The target is a proteasome beta subunit, one of the building blocks of the barrel-shaped complex that degrades proteins in the cell. The site of interest combines a helical stretch bearing both hydrophobic and charged side chains, several beta strands, and the loops around them.

Target sequence: MDDDFKSELKNSILKTGTTILGIVCKDGVVMAADRQVTAGNFVMSKTFKKVNQINDYLVVSWTGGVADAQRLSKLIAAELRLKELRSKSRPSVKQSANLVASLTYSQIRQPSMLPNIVGTLIGGFNEDGSAELYTIEPAGSIIRVEDYDANFGSGMPYVLGLLERQYKPGLSVKEGVELAQEALKASTQRDVGSGYGIDVFTITKEGIKKVVEQEIQPTYKDKEK

The starting design is a minibinder of 91 residues: MNEKQKELVELLLEIFSDTRIKPLAVFEAPDGESIYAVFYRPKKDGDGKEYVRLFVYLITKEGNLYGAAYNLINVKSIEEIKEEAKRILGL

Here is the predicted structure of the unmutated complex.
């Protein structure tokens, strides 16, 4: 019995069947994900959510390795609210990202031949209306993303390839949403670990909105003759 | 590396061809069967500081592909990028 469990752990591979991306646009940030839950023999927690709105101005995406994304989201929201009350000003996206990095780093636990680093994208907007996208480096420091990034997962090569070819500085949020849809469609059509739908969020001074929620259905093309 | 693994490495090379995502190395994984196909992309952060986005694809002998990405700071050469990748992967 213990040998069977050790055998399963040895054959376990970090679950990265989530495709998550972030695109920096001139008037906001776009964050998007597919709806695939797993890509291997490991079942994700029922409380795991790919894209988590933390509060009115902050969104965080986690892939595998976060044991309870919903609980972590609530903890982050509470800590940010406390900082706001103490300072009498809303935390910046950078300040928020540092808090997220600190709390997320403490939650990572997963055996893997790929080191147990949670793929994290942190998007938000500041009181001056500027939007920012952050990622985390292994030591827990944050990096502000200038262009775009894609999170970990089996679909990541297709998303990265498309974004490398089609991203241009100065994209509008509208153009960013279209680009995210194209990238995720390319990923879900080619990757067994990605599929069944996409969600796209915009992060602007007008707020955080889910602007695309699509279910991907297999269909045969029926053309009228 | 078996034929399935070779096909996936060639696919990754094709996906990233003519992009700023460059091939770095193929390493044998600790299980003696899987491989790491490793790519990198030099980037600047929002403050203009340079870093490297490292992309690691673990490819099993069955042809399953899993990916992870890491941010490398304080690397100045291809050799340093490769050594840091090995350190992260425990090689």
């Amino acid at each position: 019995m213990d040998d069977d469990f050790k055998s399963e752990l040895k054959n376990s591979i970090l679950k990265t069947g989530t495709t998550i991306l972030g695109i920096v646009c001139k008037d906001g940030v776009v964050m998007a994900a597919d709806r695939q839950v797993t890509a291997g023999n490991f079942v994700m927690s029922k409380t795991f959510k790919k894209v988590n709105q933390i509060n009115d101005y902050l969104v965080v995406s986690w892939t595998g390795g976060v044991a309870d994304a919903q609980r972590l989201s609530k903890l982050i929201a509470a800590e940010l609210r406390l900082k706001e009350l103490r300072s009498k000003s809303r935390p910046s996206v950078k300040q928020s990202a540092n808090l997220v990095a600190s709390l997320t780093y403490s939650q990572i636990r997963q055996p893997s031949m790929l080191p147990n680093i949670v793929g994290t994208l942190i998007g938000g907007f500041n009181e001056d209306g500027s939007a920012e996208l952050y990622t985390i480096e292994p030591a827990g420091s944050i990096i502000r993303v200038e262009d775009y990034d894609a999170n970990f997962g089996s679909g990541m090569p297709y998303v990265l390839g498309l974004l490398e070819r089609q991203y241009k500085p100065g994209l509008s949020v509208k153009e960013g949403v279209e680009l995210a849809q194209e990238a995720l469609k390319a990923s879900t059509q080619r990757d067994v670990g990605s599929g069944y739908g996409i969600d796209v969020f915009t992060i602007t001074k007008e707020g955080i909105k889910k602007v695309v929620e699509q279910e991907i259905q297999p269909t045969y093309k029926d053309k009228e003759k | 590396m078996n034929e399935k693994q070779k096909e996936l490495v060639e696919l990754l090379l094709e996906i990233f061809s003519d992009t700023r995502i460059k091939p770095l190395a193929v390493f044998e994984a600790p299980d003696g069967e899987s491989i790491y196909a490793v790519f990198y992309r030099p980037k600047k952060d929002g403050d203009g500081k340079e870093y490297v986005r490292l992309f690691v694809y673990l490819i099993t002998k069955e042809g399953n592909l899993y990916g992870a990405a890491y941010n490398l700071i304080n690397v100045k050469s291809i050799e340093e990028i490769k050594e840091e990748a090995k350190r992260i992967l425990g090689l």

Every structure and outcome described here comes from computational prediction, and none has been confirmed by experiment.

In the starting model, the binder's first helix lays Leu12, Ile15 and Phe16 against target Pro157, and the following loop meets target Glu164 and Arg165. The binder's strands cover target Met113, Leu114, Ile143 and Met156, and pair basic side chains with the acidic residues nearby. Each step mutates the current lead, meaning the best design so far, and is judged against it.

Step 1 introduces K43M/G46A, and the variant scores level with the starting design. On the binder's second strand, Lys43 makes a salt bridge to target Asp147 and a hydrogen bond to the backbone of target Tyr148, and methionine gives up both. In the nearby loop, Ala46 keeps glycine's backbone pairing with target Arg144 and adds contact with that residue and Glu146. The two effects may be small, or they may cancel. Neither mutation is kept.

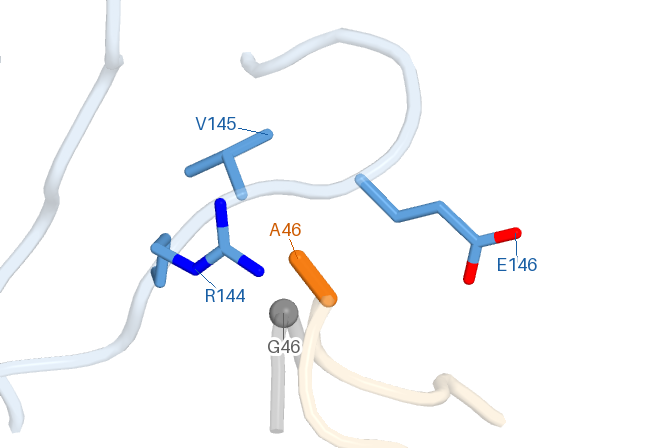
G46A beside target Arg144, Val145 and Glu146, with the old side chain in gray, the new one in orange and target residues in blue. These views use one predicted model apiece and draw its polar contacts as dashes; the discussion ignores those that don't recur across predictions.

Step 2, R41Y/Y57T, leaves predicted binding about the same. Binder Arg41 loses its salt bridges to target Asp147 and Glu164. On the third strand, Tyr57 rests on target Met156 and Pro157, whereas the shorter threonine only grazes the proline. Binder Phe55 and Leu65 now reach that proline, which may compensate. The starting design remains the current lead.

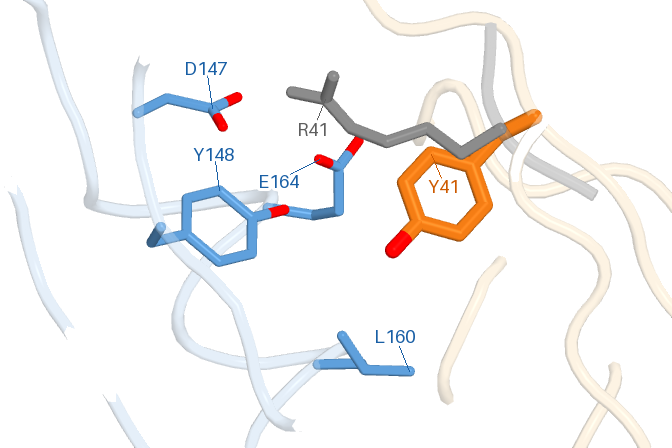
R41Y with target Asp147, Tyr148, Leu160 and Glu164.

Step 3 makes D45S/A68M, giving a better predicted binder. Position 45 stays at the fringe of target Ile143, Arg144 and Glu146. On the fourth strand, Ala68 touches target Leu114 and Phe152, while Met68 contacts only the phenylalanine. A longer, flexible side chain may fit that aromatic ring more closely, but the contacts offer no clear explanation, and neither mutation is tested alone. Both are carried forward in the current lead.

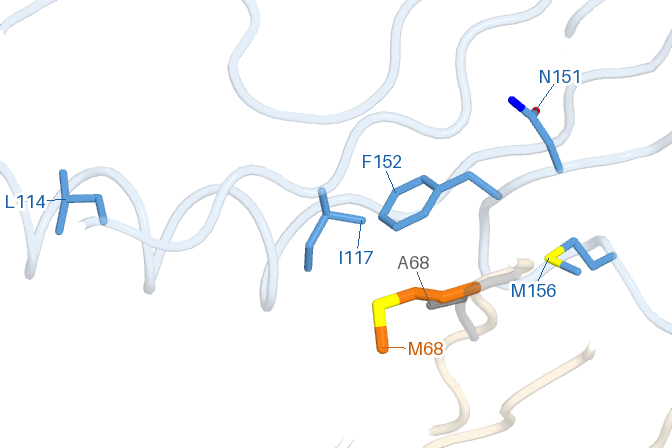
A68M among target Leu114, Ile117, Asn151, Phe152 and Met156.

In step 4, E50P makes no appreciable difference to the prediction. This position on the binder's third strand has no lasting contact with the target as either glutamate or proline. Proline often disturbs a strand because it lacks a backbone amide hydrogen, yet the model appears to tolerate it here. The mutation is not kept.

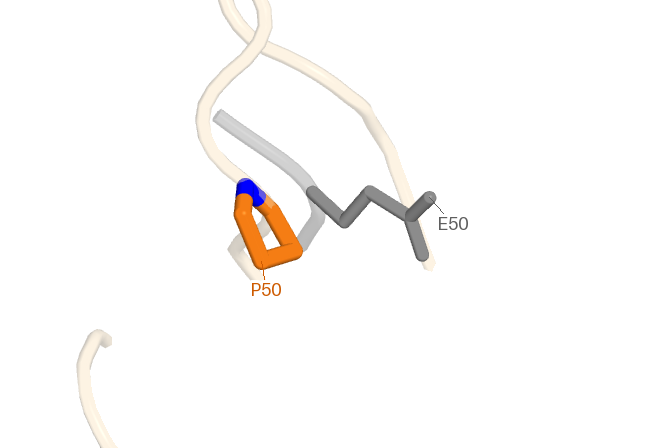
E50P on the binder, with no target residue near enough to be drawn.

Step 5 tests F16V/R53Q, which scores below the current lead. Binder Phe16 spreads its ring across target Pro157, Leu160 and Gly161, and valine leaves that patch, merely brushing target Arg165. Binder Arg53 forms a salt bridge with target Asp149, which glutamine reduces to a hydrogen bond. Lost hydrophobic cover, lost charge pairing or both could be responsible, and the pair is dropped.

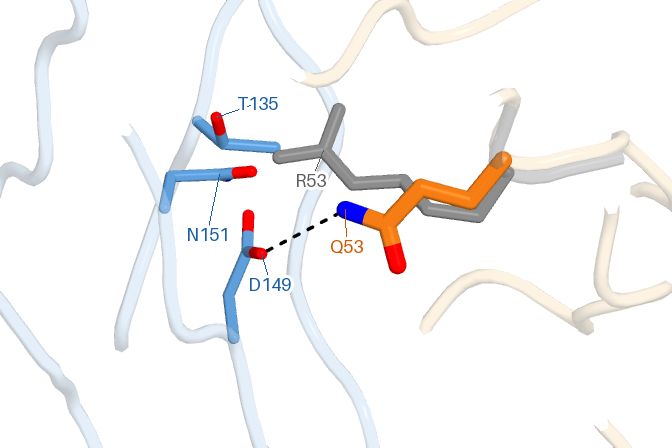
R53Q near target Thr135, Asp149 and Asn151.

With F55A in step 6, expected binding is essentially unchanged. Phe55, on the binder's third strand, lies against target Met156 and Leu160, and alanine retains only a faint contact with the methionine. The ring therefore seems dispensable, a reminder that a visible contact need not contribute much. The current lead keeps Phe55.

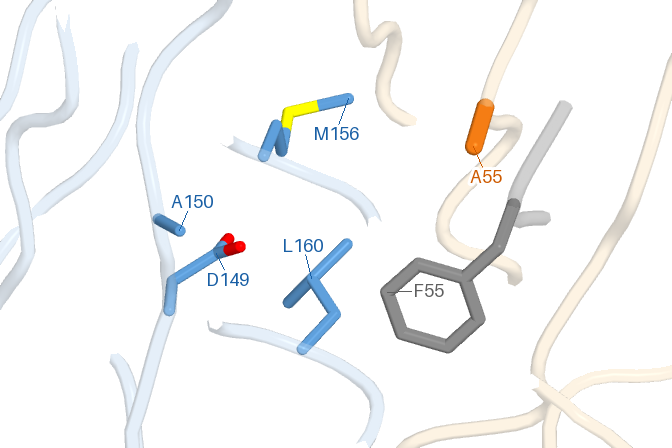
F55A with target Asp149, Ala150, Met156 and Leu160.

Step 7 combines L12R/R20W, and the result is a far poorer predicted binder. In the current lead, Leu12 sits on target Pro157 and Arg20 forms a salt bridge with target Glu164. The variant cannot be placed reliably on the target, so its new contacts are unknown. Putting charge at a hydrophobic contact and removing a charge pair are both plausible causes. The mutations are discarded.

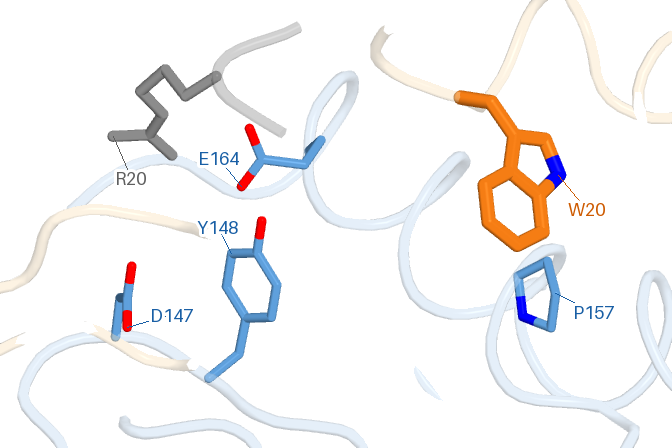
R20W, laid onto the earlier design's pose, with target Asp147, Tyr148, Pro157 and Glu164.

The step 8 variant, I21Y/A69Y, scores far below the current lead. In the binder's loop, Tyr21 touches target Leu160 and Glu164 just as isoleucine does. Binder Ala69, however, pairs its backbone with target Asn151, and tyrosine loses that bond while reaching toward target Gly119, Thr120 and Thr135. Binder Met68 also parts from target Phe152. The bulky ring may be displacing the fourth strand, although Tyr21 could share the blame. Neither is retained.

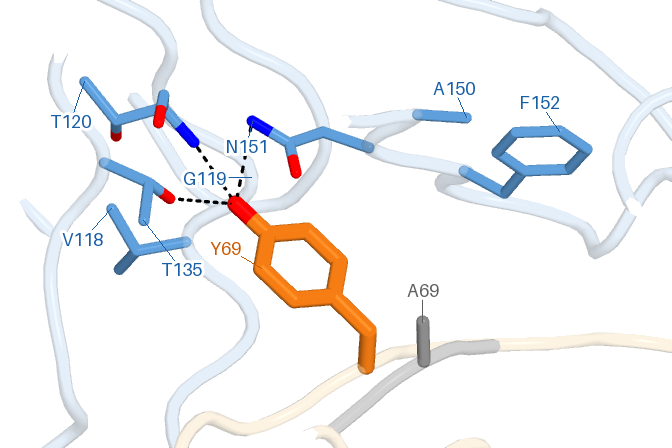
A69Y amid target Gly119, Thr120, Thr135, Asn151 and Phe152.

Step 9 makes L12K alone, and this design is expected to be a much weaker binder. Where leucine meets target Pro157, lysine leaves the model without a dependable binding arrangement. The likely reason is that a charged group suits this nonpolar contact poorly. That reading also fits step 7, where arginine at the same position might have been enough to do the damage. Leu12 stays.

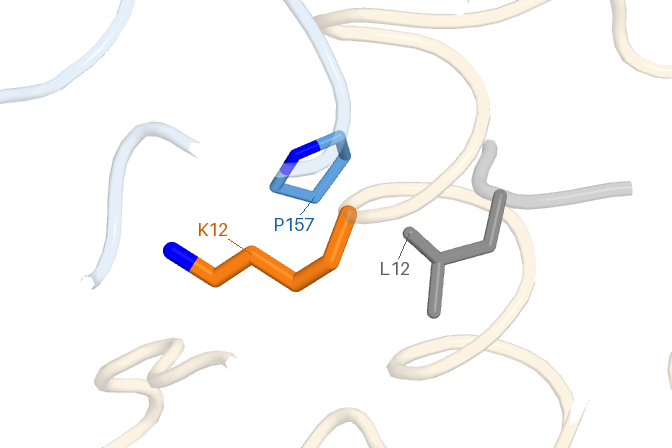
L12K, laid onto the earlier design's pose, next to target Pro157.

Step 10, R20E/A69I, yields a poorer predicted binder. Binder Glu20 replaces the salt bridge to target Glu164 with a like charge that hardly makes contact. Binder Ile69 gains hydrophobic contact with target Phe152 and Met156 but loses the backbone bond to Asn151. Charge repulsion and disturbed strand pairing are both reasonable suspects, and the current lead is unchanged.

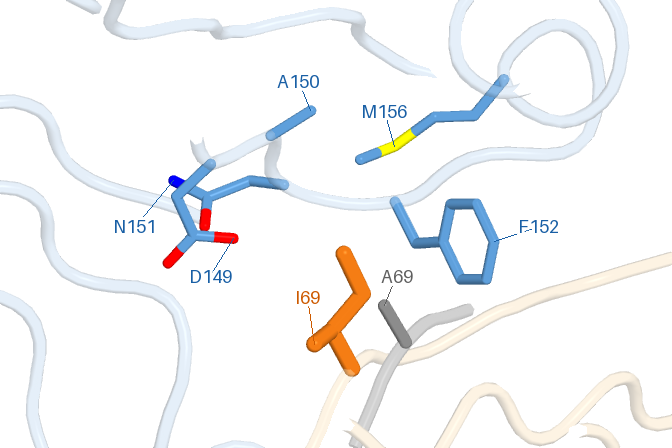
A69I with target Ala150, Asn151, Phe152 and Met156.

In step 11, Y51Q scores far below the current lead. Tyr51, on the binder's third strand, leans on target Ile143, which glutamine scarcely reaches. Binder Lys43 also loses its bonds to target Asp147 and Tyr148, and new contacts elsewhere do not rescue the design. Since the Lys43 bonds vanish without a net penalty in step 1, the missing aromatic cover over the isoleucine is the likelier cause. Tyr51 is retained.

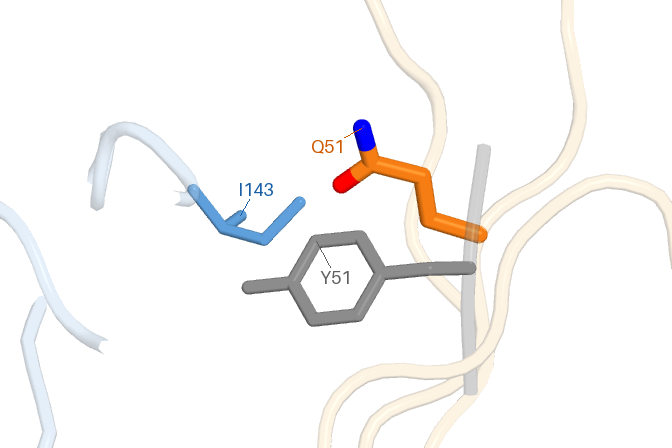
Y51Q beside target Ile143.

Step 12 introduces Y57K, producing a much poorer predicted binder. Lysine abandons the tyrosine's contacts with target Met156 and Pro157 and only skims Phe152 and Gly155, while binder Met68 loses its hold on target Phe152. Threonine is tolerated here in step 2, alongside another mutation, so losing the ring seems an insufficient explanation. More probably, a charge is unwelcome on this hydrophobic patch. The mutation is set aside.

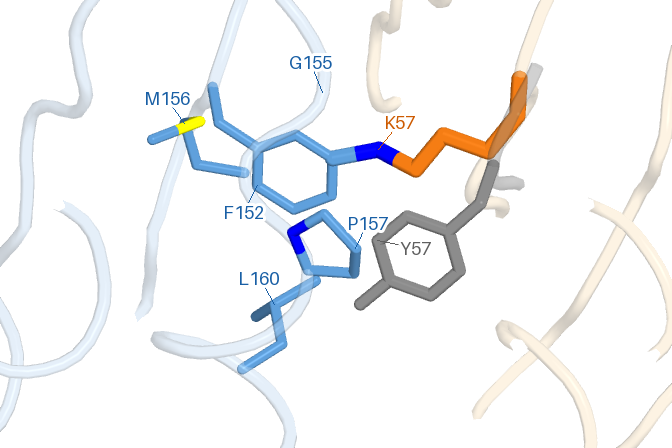
Y57K with target Phe152, Gly155, Met156, Pro157 and Leu160.

Step 13 tests Y66M, which scores above the current lead. On the binder's fourth strand, Tyr66 makes only glancing contact with target Leu14 and Thr16, whereas methionine settles against target Ser12 and Thr16. Binder residues 29 to 31 also pick up target Phe5. A slimmer, more flexible side chain may fit this space better than a rigid ring. As the only mutation, Y66M earns the credit and joins the current lead.

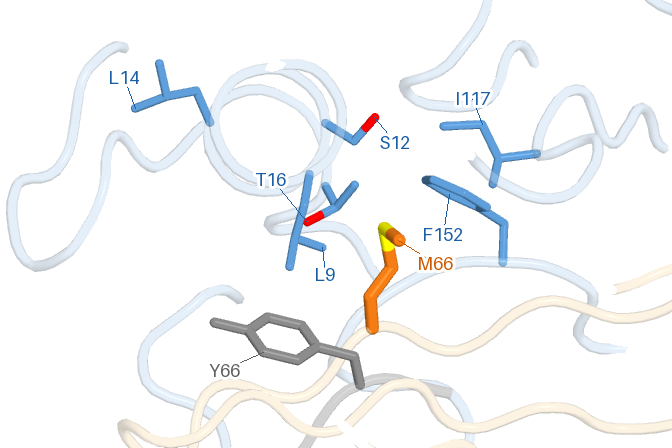
Y66M among target Ser12, Leu14, Thr16, Ile117 and Phe152.

With E14Y/I15N in step 14, the design is expected to be a weaker binder. Position 14 of the binder's helix stays at the margin of target Arg165. Binder Ile15 covers target Pro157 and Tyr158, and asparagine trades that cover for a hydrogen bond to the proline's backbone. The lost hydrophobic contact is the more apparent cause, though the pair is not separated. Both mutations are dropped.

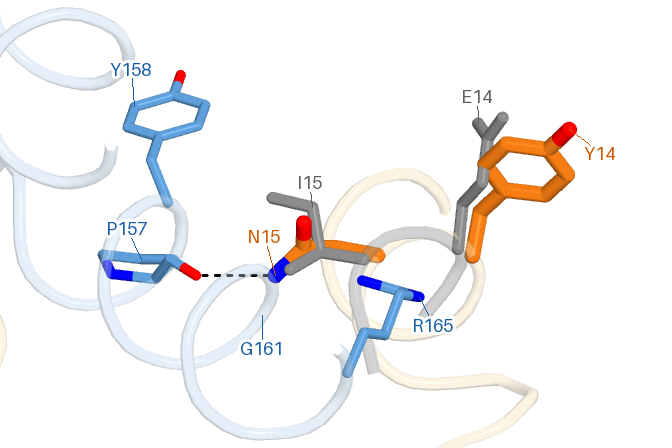
E14Y/I15N with target Pro157, Tyr158, Gly161 and Arg165.

Step 15 makes S17K/Y57F, and the variant is a better predicted binder. The local contacts do not show why: binder Lys17 keeps the backbone hydrogen bond to target Arg165, and Phe57 covers target Met156 and Pro157 as tyrosine does. Elsewhere, binder Asp31 and Tyr36 engage target Met113, binder Ile21 meets target Leu160, and the contacts with target Phe5 disappear. Removing a hydroxyl may suit the nonpolar patch, but either mutation could be responsible. Both enter the current lead.

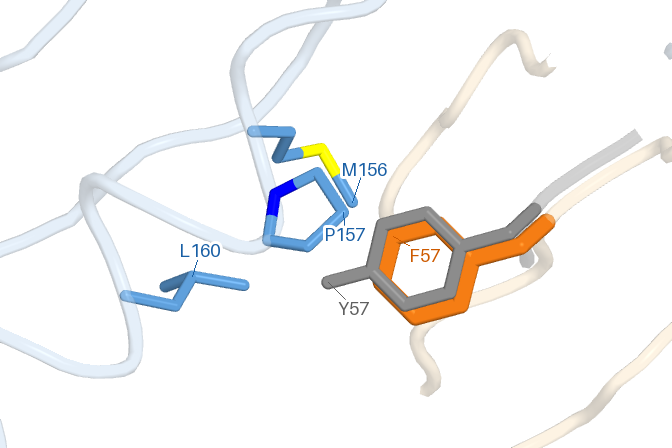
Y57F against target Met156, Pro157 and Leu160.

In step 16, I21L/A69L scores far below the current lead. Binder Leu21 still touches target Glu164 but loses Leu160. Binder Leu69 reaches target Met156 and gives up the backbone bond to Asn151. All three larger replacements for Ala69 lose this bond and fare worse, suggesting that close strand pairing needs a small residue, though each comes with a second mutation. This pair is also rejected.

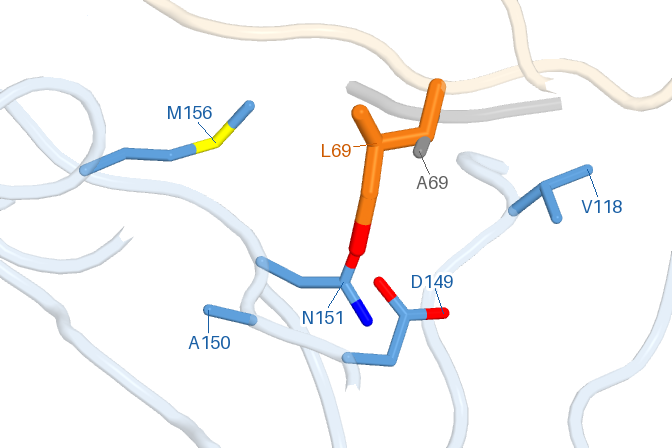
A69L with target Val118, Ala150, Asn151 and Met156.

Step 17, F55Y/Y70F, scores on a par with the current lead. Binder Tyr55 preserves the contacts with target Met156 and Leu160. Binder Phe70, lacking a hydroxyl, loses the hydrogen bond to the backbone of target Pro115 and lies against target Val118 instead. These conservative exchanges appear tolerable together, but are not carried forward.

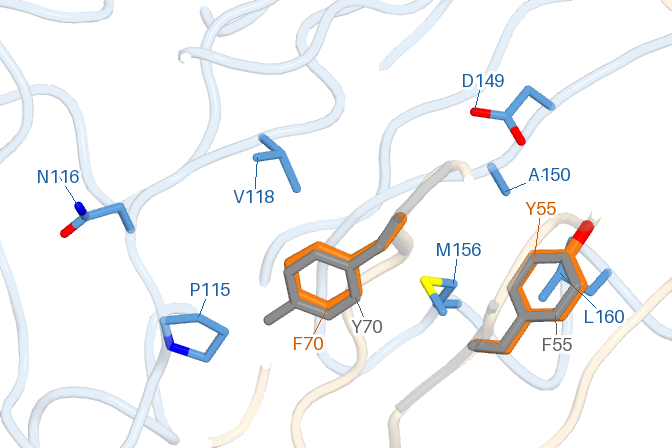
F55Y/Y70F with target Pro115, Val118, Met156 and Leu160.

The best design overall is the one from step 15, carrying S17K/D45S/Y57F/Y66M/A68M. It is a far better predicted binder than the starting design, and its interface is modelled with confidence.

Final sequence: MNEKQKELVELLLEIFKDTRIKPLAVFEAPDGESIYAVFYRPKKSGDGKEYVRLFVFLITKEGNLMGMAYNLINVKSIEEIKEEAKRILGL

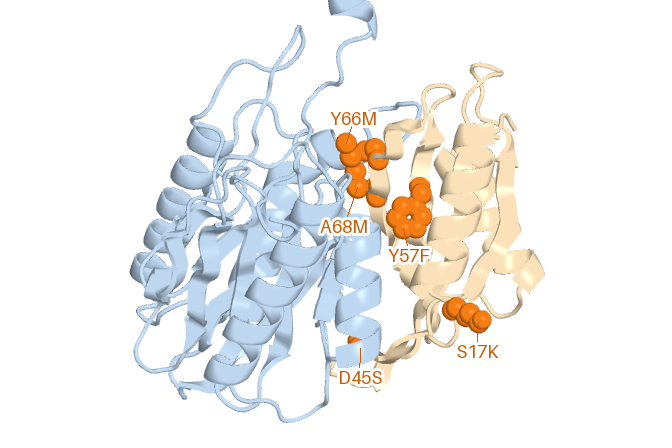
The whole final complex, with the target in pale blue, the binder in pale orange and the side chains that differ from the start as orange spheres.

For this target, the predictions favor nonpolar cover over the helical patch around Met156, Pro157 and Leu160. The binder supplies it with Leu12 and Phe57, and probably with Ile15, Phe16 and Ile21, which are tested only in paired mutations. An aromatic side chain at binder position 51, over target Ile143, also appears important. Along the fourth strand, the favored arrangement has flexible methionines at 66 and 68, both near target Leu114 and Phe152 in the final model, and the small Gly67 and Ala69 pairing their backbones with target Gly153 and Asn151.

Binder Arg20 and Arg53 seem worth keeping opposite target Glu164 and Asp149, while positions 41, 43, 50 and 55 look more forgiving. The predictions argue most directly against positive charge at binder positions 12 and 57 and against glutamine in place of Tyr51. With less certainty, they also discourage bulk at 69, an acid at 20, and shrinking or polarizing the hydrophobic face of the binder's first helix.